Target, the TRASH transcription regulator C-terminal prokaryotic domain-containing protein from Pseudobdellovibrionaceae: MKLLIMIITTFLLSAVSQAANWKIVPNKEVCMVNETHFARPQIAVPVDGKIYYGCCDNCKKTLSENASARMAKDALTGKSLDKARAVIAANPAGHVLYFESKRNFEQFMKRPDQNKN

Starting minibinder: DPEEEEERFSEIIAALFYYYYAELLKLLRELQRAVRKAKGSPKYEELLDLFRGFKKRVRIFANAFENGEYKDPSALEIDFEHLKERMQQVLRRV

The two are predicted to dock like this:
């Protein structure tokens, strides 16, 4: 009598890379020109009823005068967003990523290939 | 006297900067060694990306000093302590 079926489930043990330790940070602690998190408040730059943040007088000028400096792409979706309304996350080295929402950040953290920067 | 106070802070900031910068370069060398030892492991690419990020961050720290952006020692110390702690946390995990 023949064996019915051998289900050989070869589990490829994928080394799922843990994401870098990205953490949501306060927008006021980010230089939005250098894309860098500092553990201290940056210079507030009001533009058209919104608040941006920069680390120096040149950064203040850039944010005030250059509309493209005020925009970013959502790191999960690739859609354009306004930095003043972003959820911002930083890695241990202080590099920042922008998200339209906390939900997008949480989904980004679940994707092993998308968490690296 | 604001002018005298600013000159005094400039001298203090320079002395602290060079001390802090040497410590950060030491940590970067330790992290570079950790990256080399991790070659071929699953963590290599993440660690290499972090090392490149810390190099950039230390360069931003040095450029801020060179450009006179530190007006008092407290901001310099906060930036140094934060960057040191982050590199040490990564080194403890390797």
């Amino acid at each position: 009598m023949k064996l019915l079926i051998m289900i050989i489930t070869t589990f490829l043990l994928s080394a799922v890379s843990q994401a870098a330790n990205w953490k949501i940070v306060p927008n006021k602690e980010v230089c939005m020109v250098n894309e860098t998190h500092f553990a201290r408040p940056q210079i507030a730059v009001p533009v058209d009823g919104k608040i941006y943040y920069g680390c120096c007088d040149n950064c203040k000028k850039t944010l005030s005068e250059n509309a493209s400096a005020r925009m970013a792409k959502d790191a999960l979706t690739g859609k354009s967003l306004d930095k003043a309304r972003a959820v911002i996350a930083a890695n241990p080295a202080g590099h920042v990523l922008y998200f339209e929402s906390k939900r997008n950040f949480e989904q980004f953290m679940k994707r092993p290939d998308q968490n690296k920067n | 006297d604001p002018e005298e106070e600013e000159e005094r802070f400039s001298e203090i900031i320079a002395a602290l900067f060079y001390y802090y910068y040497a410590e950060l370069l030491k940590l970067l060398r330790e992290l570079q060694r950790a990256v080399r030892k991790a070659k071929g492991s699953p963590k290599y690419e993440e660690l290499l990306d972090l090392f490149r990020g810390f190099k950039k961050r230390v360069r931003i720290f040095a450029n801020a000093f060179e450009n006179g952006e530190y007006k008092d020692p407290s901001a310099l110390e906060i930036d140094f302590e934060h960057l040191k702690e982050r590199m040490q946390q990564v080194l403890r995990r390797v």

Every structure here was predicted, and every statement about binding was inferred from those predictions rather than measured.

## Design 1: positions 69 and 86

The substitutions E69D and R86V were favored by the calculation. In the binder's third helix, Arg86 had rested on the target's Pro92 while holding its positive charge near the target's Lys23. Valine only grazed the proline, but it removed the like-charge pairing, a plausible source of the gain. In a binder loop, the shorter Asp69 kept the glutamate's contact with target Cys56. Neither substitution was tested alone, and both entered the working design.

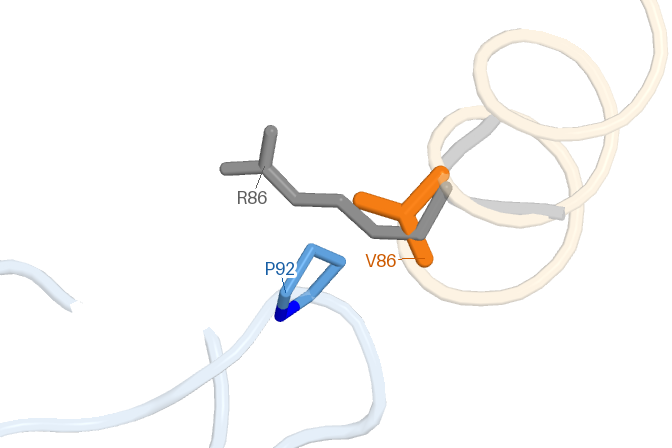
R86V near target Pro92, with the old side chain in gray, the new one in orange and target residues in blue. Throughout, dashed lines are the polar contacts of just the one model drawn; some don't hold up in repeat predictions, and the text doesn't count them.

## Design 2: positions 75 and 79

Together, A75W and D79W were predicted to diminish binding sharply. Both positions, in the binder's third helix, had faced the target's Arg40. Ala75 touched it, while Asp79 formed a salt bridge with it and also met target Phe38. With the tryptophans in place, the binder had no reliable placement on the target. Lost charge pairing and added bulk were both possible causes, and the working design stayed unchanged.

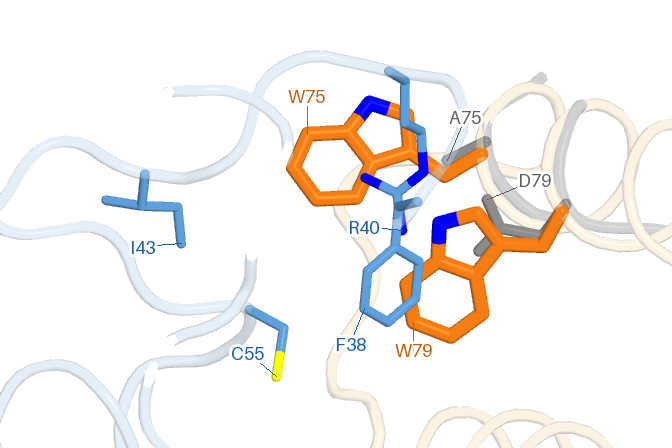
A75W and D79W beside target Phe38, Arg40, Ile43 and Cys55.

## Design 3: positions 57 and 75

R57Y with A75H was predicted to boost binding. Arg57, in the binder's second helix, had lain against target Thr36 and Phe38. Tyrosine kept those partners, reached Ala93 and Gly94, and hydrogen-bonded to the backbone of target His37. A broad ring with a polar tip can cover a surface and engage exposed backbone at once, which may explain the gain.

Binder His75 touched target Arg40 as alanine had, and binder Ile60 picked up a contact with target Asn34. Although the contacts pointed toward the tyrosine, the histidine's share could not be separated. Both substitutions were carried forward.

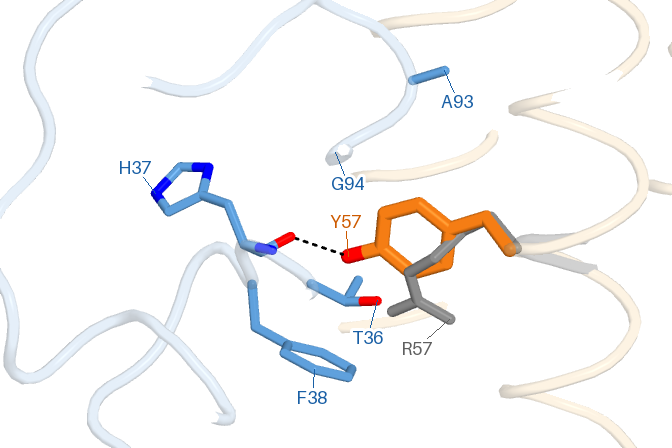
R57Y among target Thr36, His37, Phe38, Ala93 and Gly94.

## Design 4: positions 50 and 79

The calculation strongly disfavored L50S combined with D79N, and it could not place this binder with any certainty. Leu50, in the second helix, had offered a nonpolar surface to the target's Pro92, which a small, polar serine would cover poorly. Asparagine resembles Asp79 in shape but lacks the charge needed for the salt bridge to target Arg40. Either loss might have been enough, and neither substitution was kept.

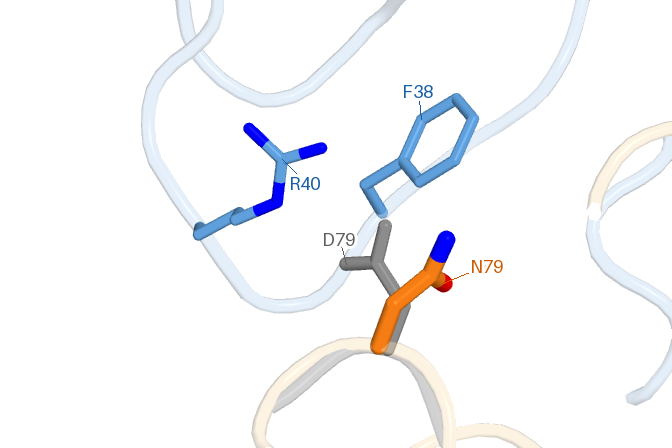
D79N next to target Phe38 and Arg40.

## Design 5: positions 50 and 60

A large fall in predicted binding followed L50G and I60A. These substitutions stripped nonpolar bulk from the binder's second helix, where Leu50 had met target Pro92 and Ile60 had met target Asn34 and Thr36. No dependable complex emerged. The lost surface was a likely reason, and glycine's flexibility may also have weakened the helix. The pair was dropped.

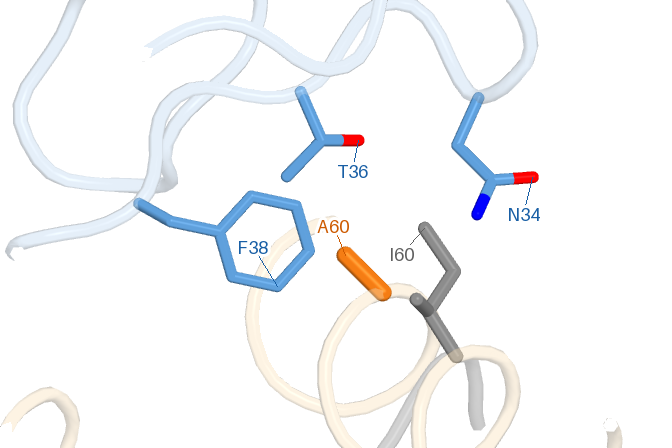
I60A with target Asn34, Thr36 and Phe38.

## Design 6: positions 46 and 75

E46L and H75Y left predicted binding about the same. Glu46, in the binder's second helix, had hydrogen-bonded to target Asn21, whereas leucine only brushed Asn21 and Asn115. Tyr75 took over the histidine's contact with target Arg40. Elsewhere, binder Lys56 gained a hydrogen bond to the backbone of target Asn34, and binder Asp69 lost touch with target Cys56.

These shifts may have offset one another, but the Glu46 hydrogen bond appeared dispensable, and position 75 had room for tyrosine. The working design retained Glu46 and His75.

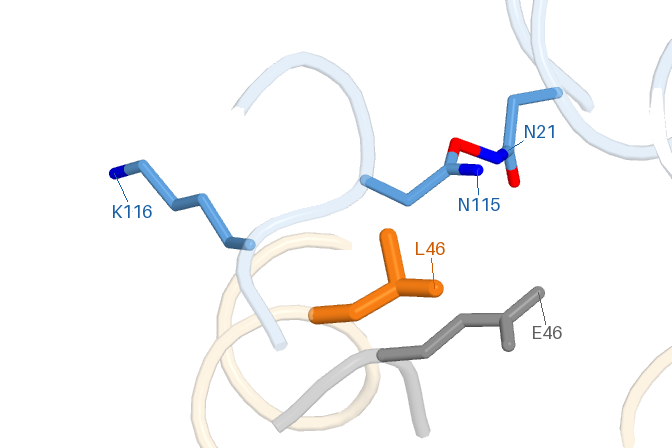
E46L near target Asn21, Asn115 and Lys116.

## Design 7: positions 57 and 60

Y57F paired with I60T was heavily disfavored by the calculation, leaving the binding mode uncertain. Phenylalanine preserved the ring of binder Tyr57 but lacked its hydroxyl, the presumed partner of the target's His37 backbone. Threonine made position 60 smaller and more polar where isoleucine had leaned on target Asn34 and Thr36. Because the earlier Arg57 had supported a complex without that hydrogen bond, the missing hydroxyl was probably not the whole explanation. Both substitutions were set aside.

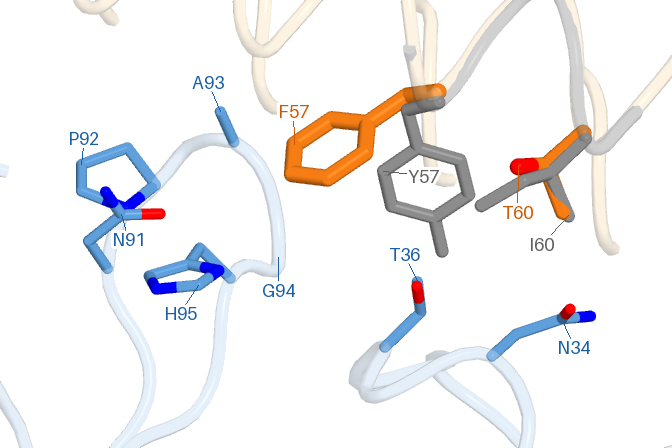
Y57F and I60T facing target Asn34, Thr36 and the stretch from Asn91 to His95.

## Design 8: positions 54 and 56

With F54Q and K56T, binding was predicted to diminish greatly. In the binder's second helix, Phe54 had covered the target's Pro92 and Ala93, while Lys56 had only skimmed target Asn34. The new design found no convincing position on the target. Putting a polar amide against a nonpolar loop seemed the likelier cause, although threonine is also a poorer helix former than lysine. The working design remained as before.

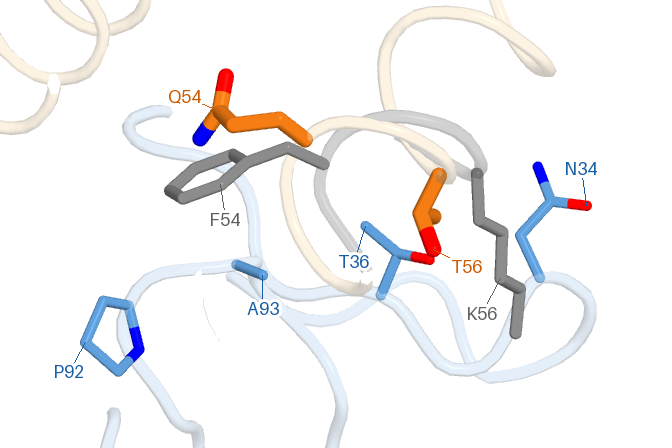
F54Q and K56T opposite target Asn34, Thr36, Pro92 and Ala93.

## Design 9: positions 46 and 60

The combination of E46Y and I60R was strongly disfavored by the calculation. Tyrosine replaced the binder glutamate that had bonded to target Asn21, and a long, charged arginine replaced the compact isoleucine beside target Asn34 and Thr36. No trustworthy arrangement was found. Since leucine had been tolerated at position 46, suspicion fell more on Arg60, though tyrosine's bulk could not be excluded. Neither was adopted.

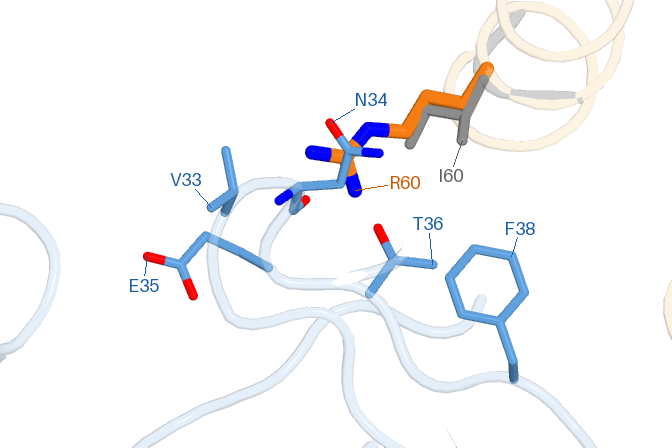
I60R alongside target Val33, Asn34, Glu35, Thr36 and Phe38.

## Design 10: positions 46 and 54

E46K and F54A were predicted to diminish binding severely, and the model could not settle on a complex. Lysine reversed the charge of the binder residue facing target Asn21. Alanine removed the ring that had spanned target Pro92 and Ala93, presumably leaving that nonpolar patch exposed. Either change could have contributed, and the design was discarded.

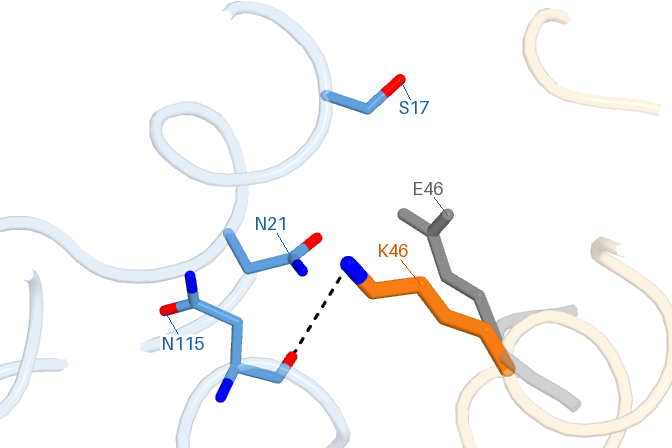
E46K near target Ser17, Asn21 and Asn115.

## Design 11: positions 46 and 54 again

Pairing E46D with F54A was also heavily disfavored by the calculation. Aspartate preserved the binder's negative charge near target Asn21, with a shorter reach, yet the placement was still unresolved. The similar result with opposite charges at position 46 suggested that the shared loss of Phe54 from target Pro92 and Ala93 mattered most. Glu46 and Phe54 stayed in the working design.

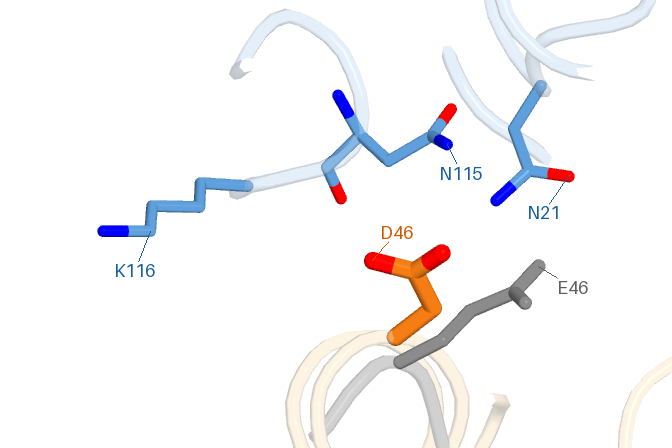
E46D beside target Asn21, Asn115 and Lys116.

## Design 12: positions 69 and 93

Predicted binding dropped steeply with D69R and R93Q. The binder's loop still touched target Cys56 through Arg69. In the third helix, Gln93 made glancing contact with target Asn21, where arginine had had no steady partner. Farther away, binder Ile60 lost target Asn34 and binder Asp79 lost target Phe38. Reversing the loop's charge may have shifted the binder, but these modest contact changes did not account for so large a drop. The substitutions were not retained.

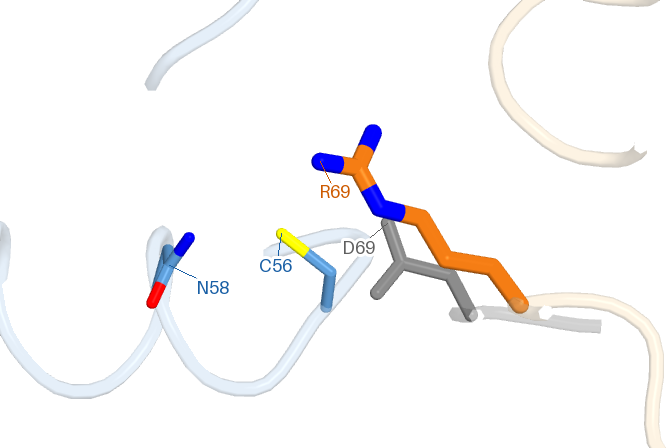
D69R next to target Cys56 and Asn58.

## Design 13: positions 54 and 93

The calculation disfavored F54M with R93F by a wide margin and gave no credible docking. Binder Arg93 had lacked a lasting target contact, whereas Phe54 had sat directly on target Pro92 and Ala93. Methionine is nonpolar but flexible, without the flat face that stacks well against proline. This hinted that hydrophobicity alone was insufficient, although Phe93 might have disturbed the binder independently. The working design was unchanged.

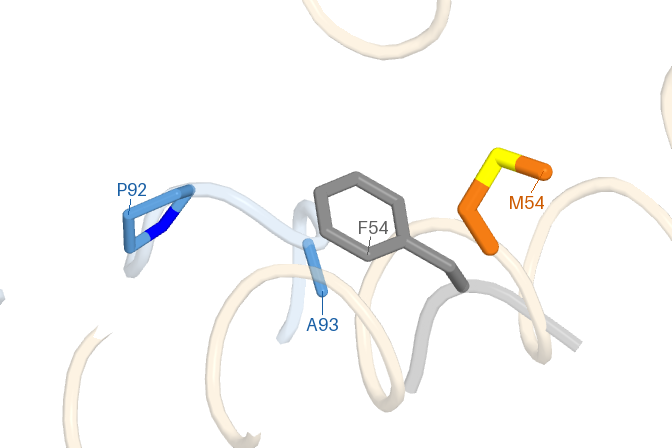
F54M against target Pro92 and Ala93.

## Design 14: positions 57 and 79

Y57S and D79T together were predicted to diminish binding drastically. Serine kept a hydroxyl but was probably too short to reach the target's His37 backbone or cover the residues around it, as binder Tyr57 had. Threonine could not reproduce the salt bridge from binder Asp79 to target Arg40. With both sites altered, the binder's position became indeterminate, and the pair was rejected.

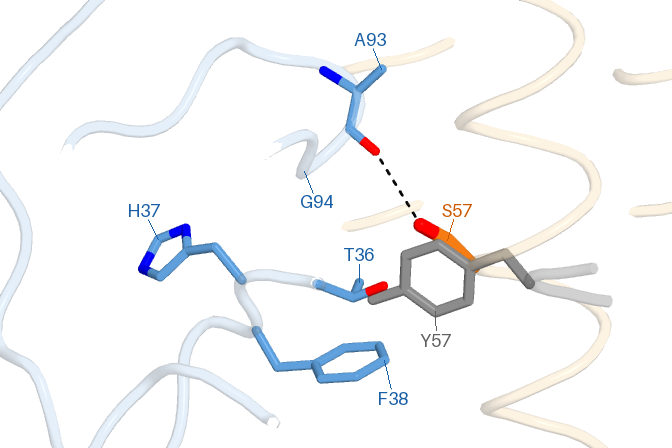
Y57S with target Thr36, His37, Phe38, Ala93 and Gly94.

## Design 15: positions 54 and 75

F54V plus H75Y was strongly disfavored by the calculation, with no well-defined complex. Binder Tyr75 had already been accommodated beside target Arg40 in design 6, so Val54 was the more probable cause. Short, branched valine would cover less of target Pro92 and Ala93 than phenylalanine, and it suits a helix less well. Neither substitution went forward.

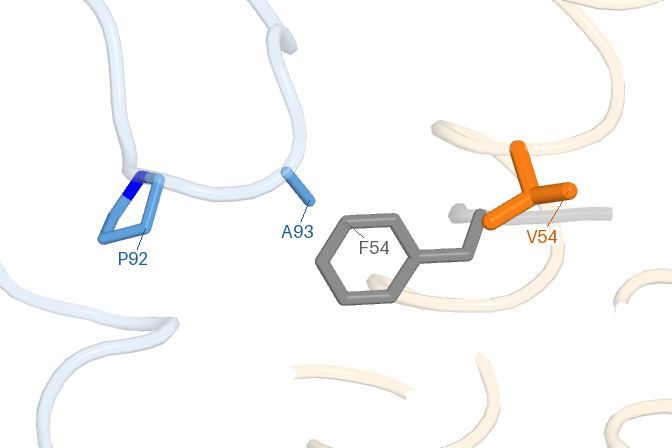
F54V facing target Pro92 and Ala93.

## Design 16: positions 9 and 64

F9I and A64M were predicted to boost binding. Ala64, in the binder's second helix, had made no steady contact, but the longer methionine reached target Phe38 and Cys55. Its flexible, nonpolar side chain was well suited to aromatic and sulfur-containing neighbors. Position 9, in the first helix, had no regular target partner before or after. Met64 therefore offered the more direct explanation, though Ile9 might have acted through the binder's fold. Both joined the working design.

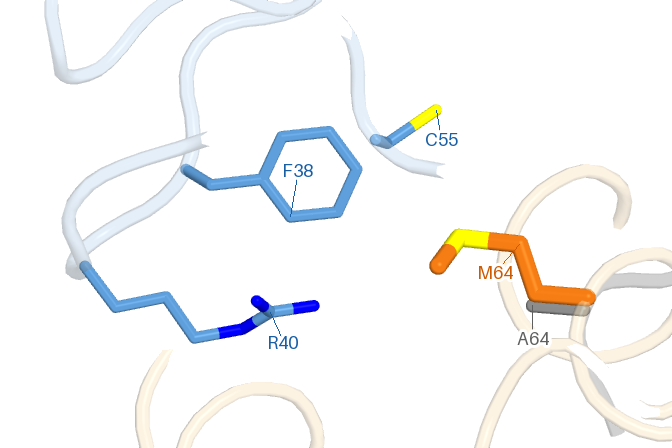
A64M beside target Phe38, Arg40 and Cys55.

## Design 17: positions 1 and 49

The substitutions D1N and D49E were sharply disfavored by the calculation. Neither Asp1, at the binder's amino terminus, nor Asp49, in its second helix, had touched the target consistently. Both changes were chemically mild, yet the binder could no longer be placed reliably. The contacts offered no explanation, and both aspartates were kept.

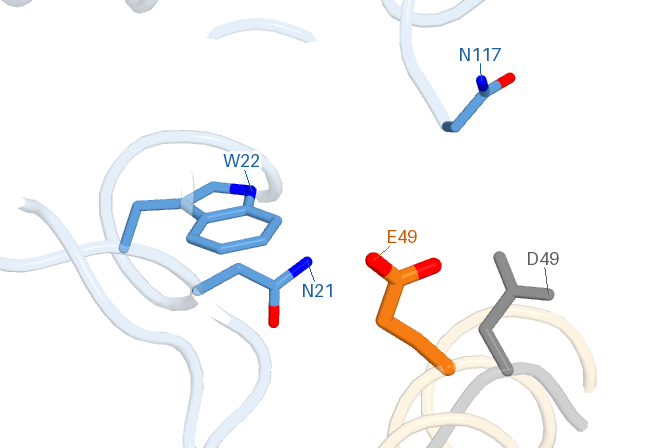
D49E with target Asn21, Trp22 and Asn117.

## Design 18: positions 57 and 75

Y57L together with H75A was predicted to diminish binding greatly, leaving no secure placement. Binder Tyr57 had contacted target Thr36, His37, Phe38, Ala93 and Gly94. Leucine had less reach and no polar group for the His37 backbone. Alanine at position 75 had been compatible with touching target Arg40 in the starting binder, so Leu57 seemed the likelier cause. The working design kept Tyr57 and His75.

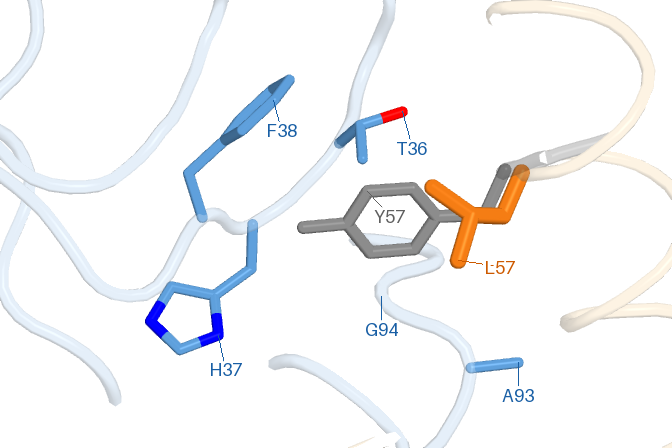
Y57L amid target Thr36, His37, Phe38, Ala93 and Gly94.

## What the predictions favored

The best design overall was design 16, carrying F9I, R57Y, A64M, E69D, A75H and R86V. It had a confidently modelled interface and was predicted to bind far better than the starting minibinder.

Final sequence: DPEEEEERISEIIAALFYYYYAELLKLLRELQRAVRKAKGSPKYEELLDLFRGFKKYVRIFANMFENGDYKDPSHLEIDFEHLKEVMQQVLRRV

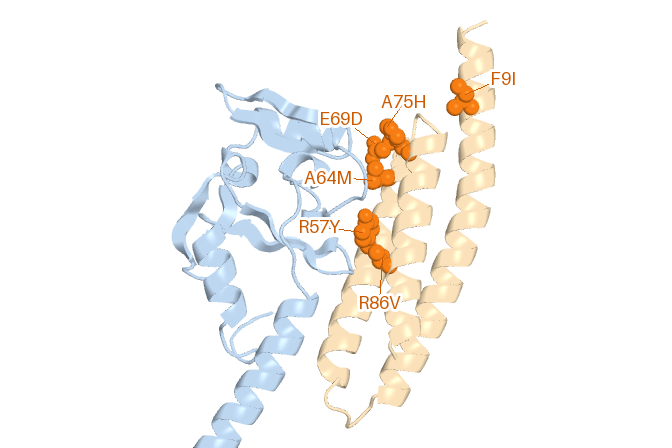
The final complex, with the target in pale blue, the binder in pale orange and side chains that differ from the start as orange spheres.

Because substitutions always came in pairs, the preferences at single positions remained inferences. Along the binder's second helix, the predictions favored substantial nonpolar side chains: Leu50 on target Pro92, aromatic Phe54 on Pro92 and Ala93, Ile60 on Asn34 and Thr36, and Met64 on Phe38 and Cys55. At position 57 they favored a long side chain with a polar end, preferably tyrosine, which bridged the target's Thr36–Phe38 and Ala93–Gly94 segments and bonded to the His37 backbone.

On the third helix, they favored negatively charged Asp79 against target Arg40, supported by binder His75 and Ile78, with binder His82 on target Ala39. Position 75 accepted alanine, histidine or tyrosine, and position 46 accepted glutamate or leucine. An acidic residue was preferred at binder position 69, beside target Cys56.

The changes to avoid, by these predictions, were shrinking or adding polarity at binder positions 50 and 60, removing the ring at 54, shortening 57 or removing its polar end, and neutralizing 79. More tentatively, the predictions also argued against positive charge at 69, and at 86 near the target's Lys23.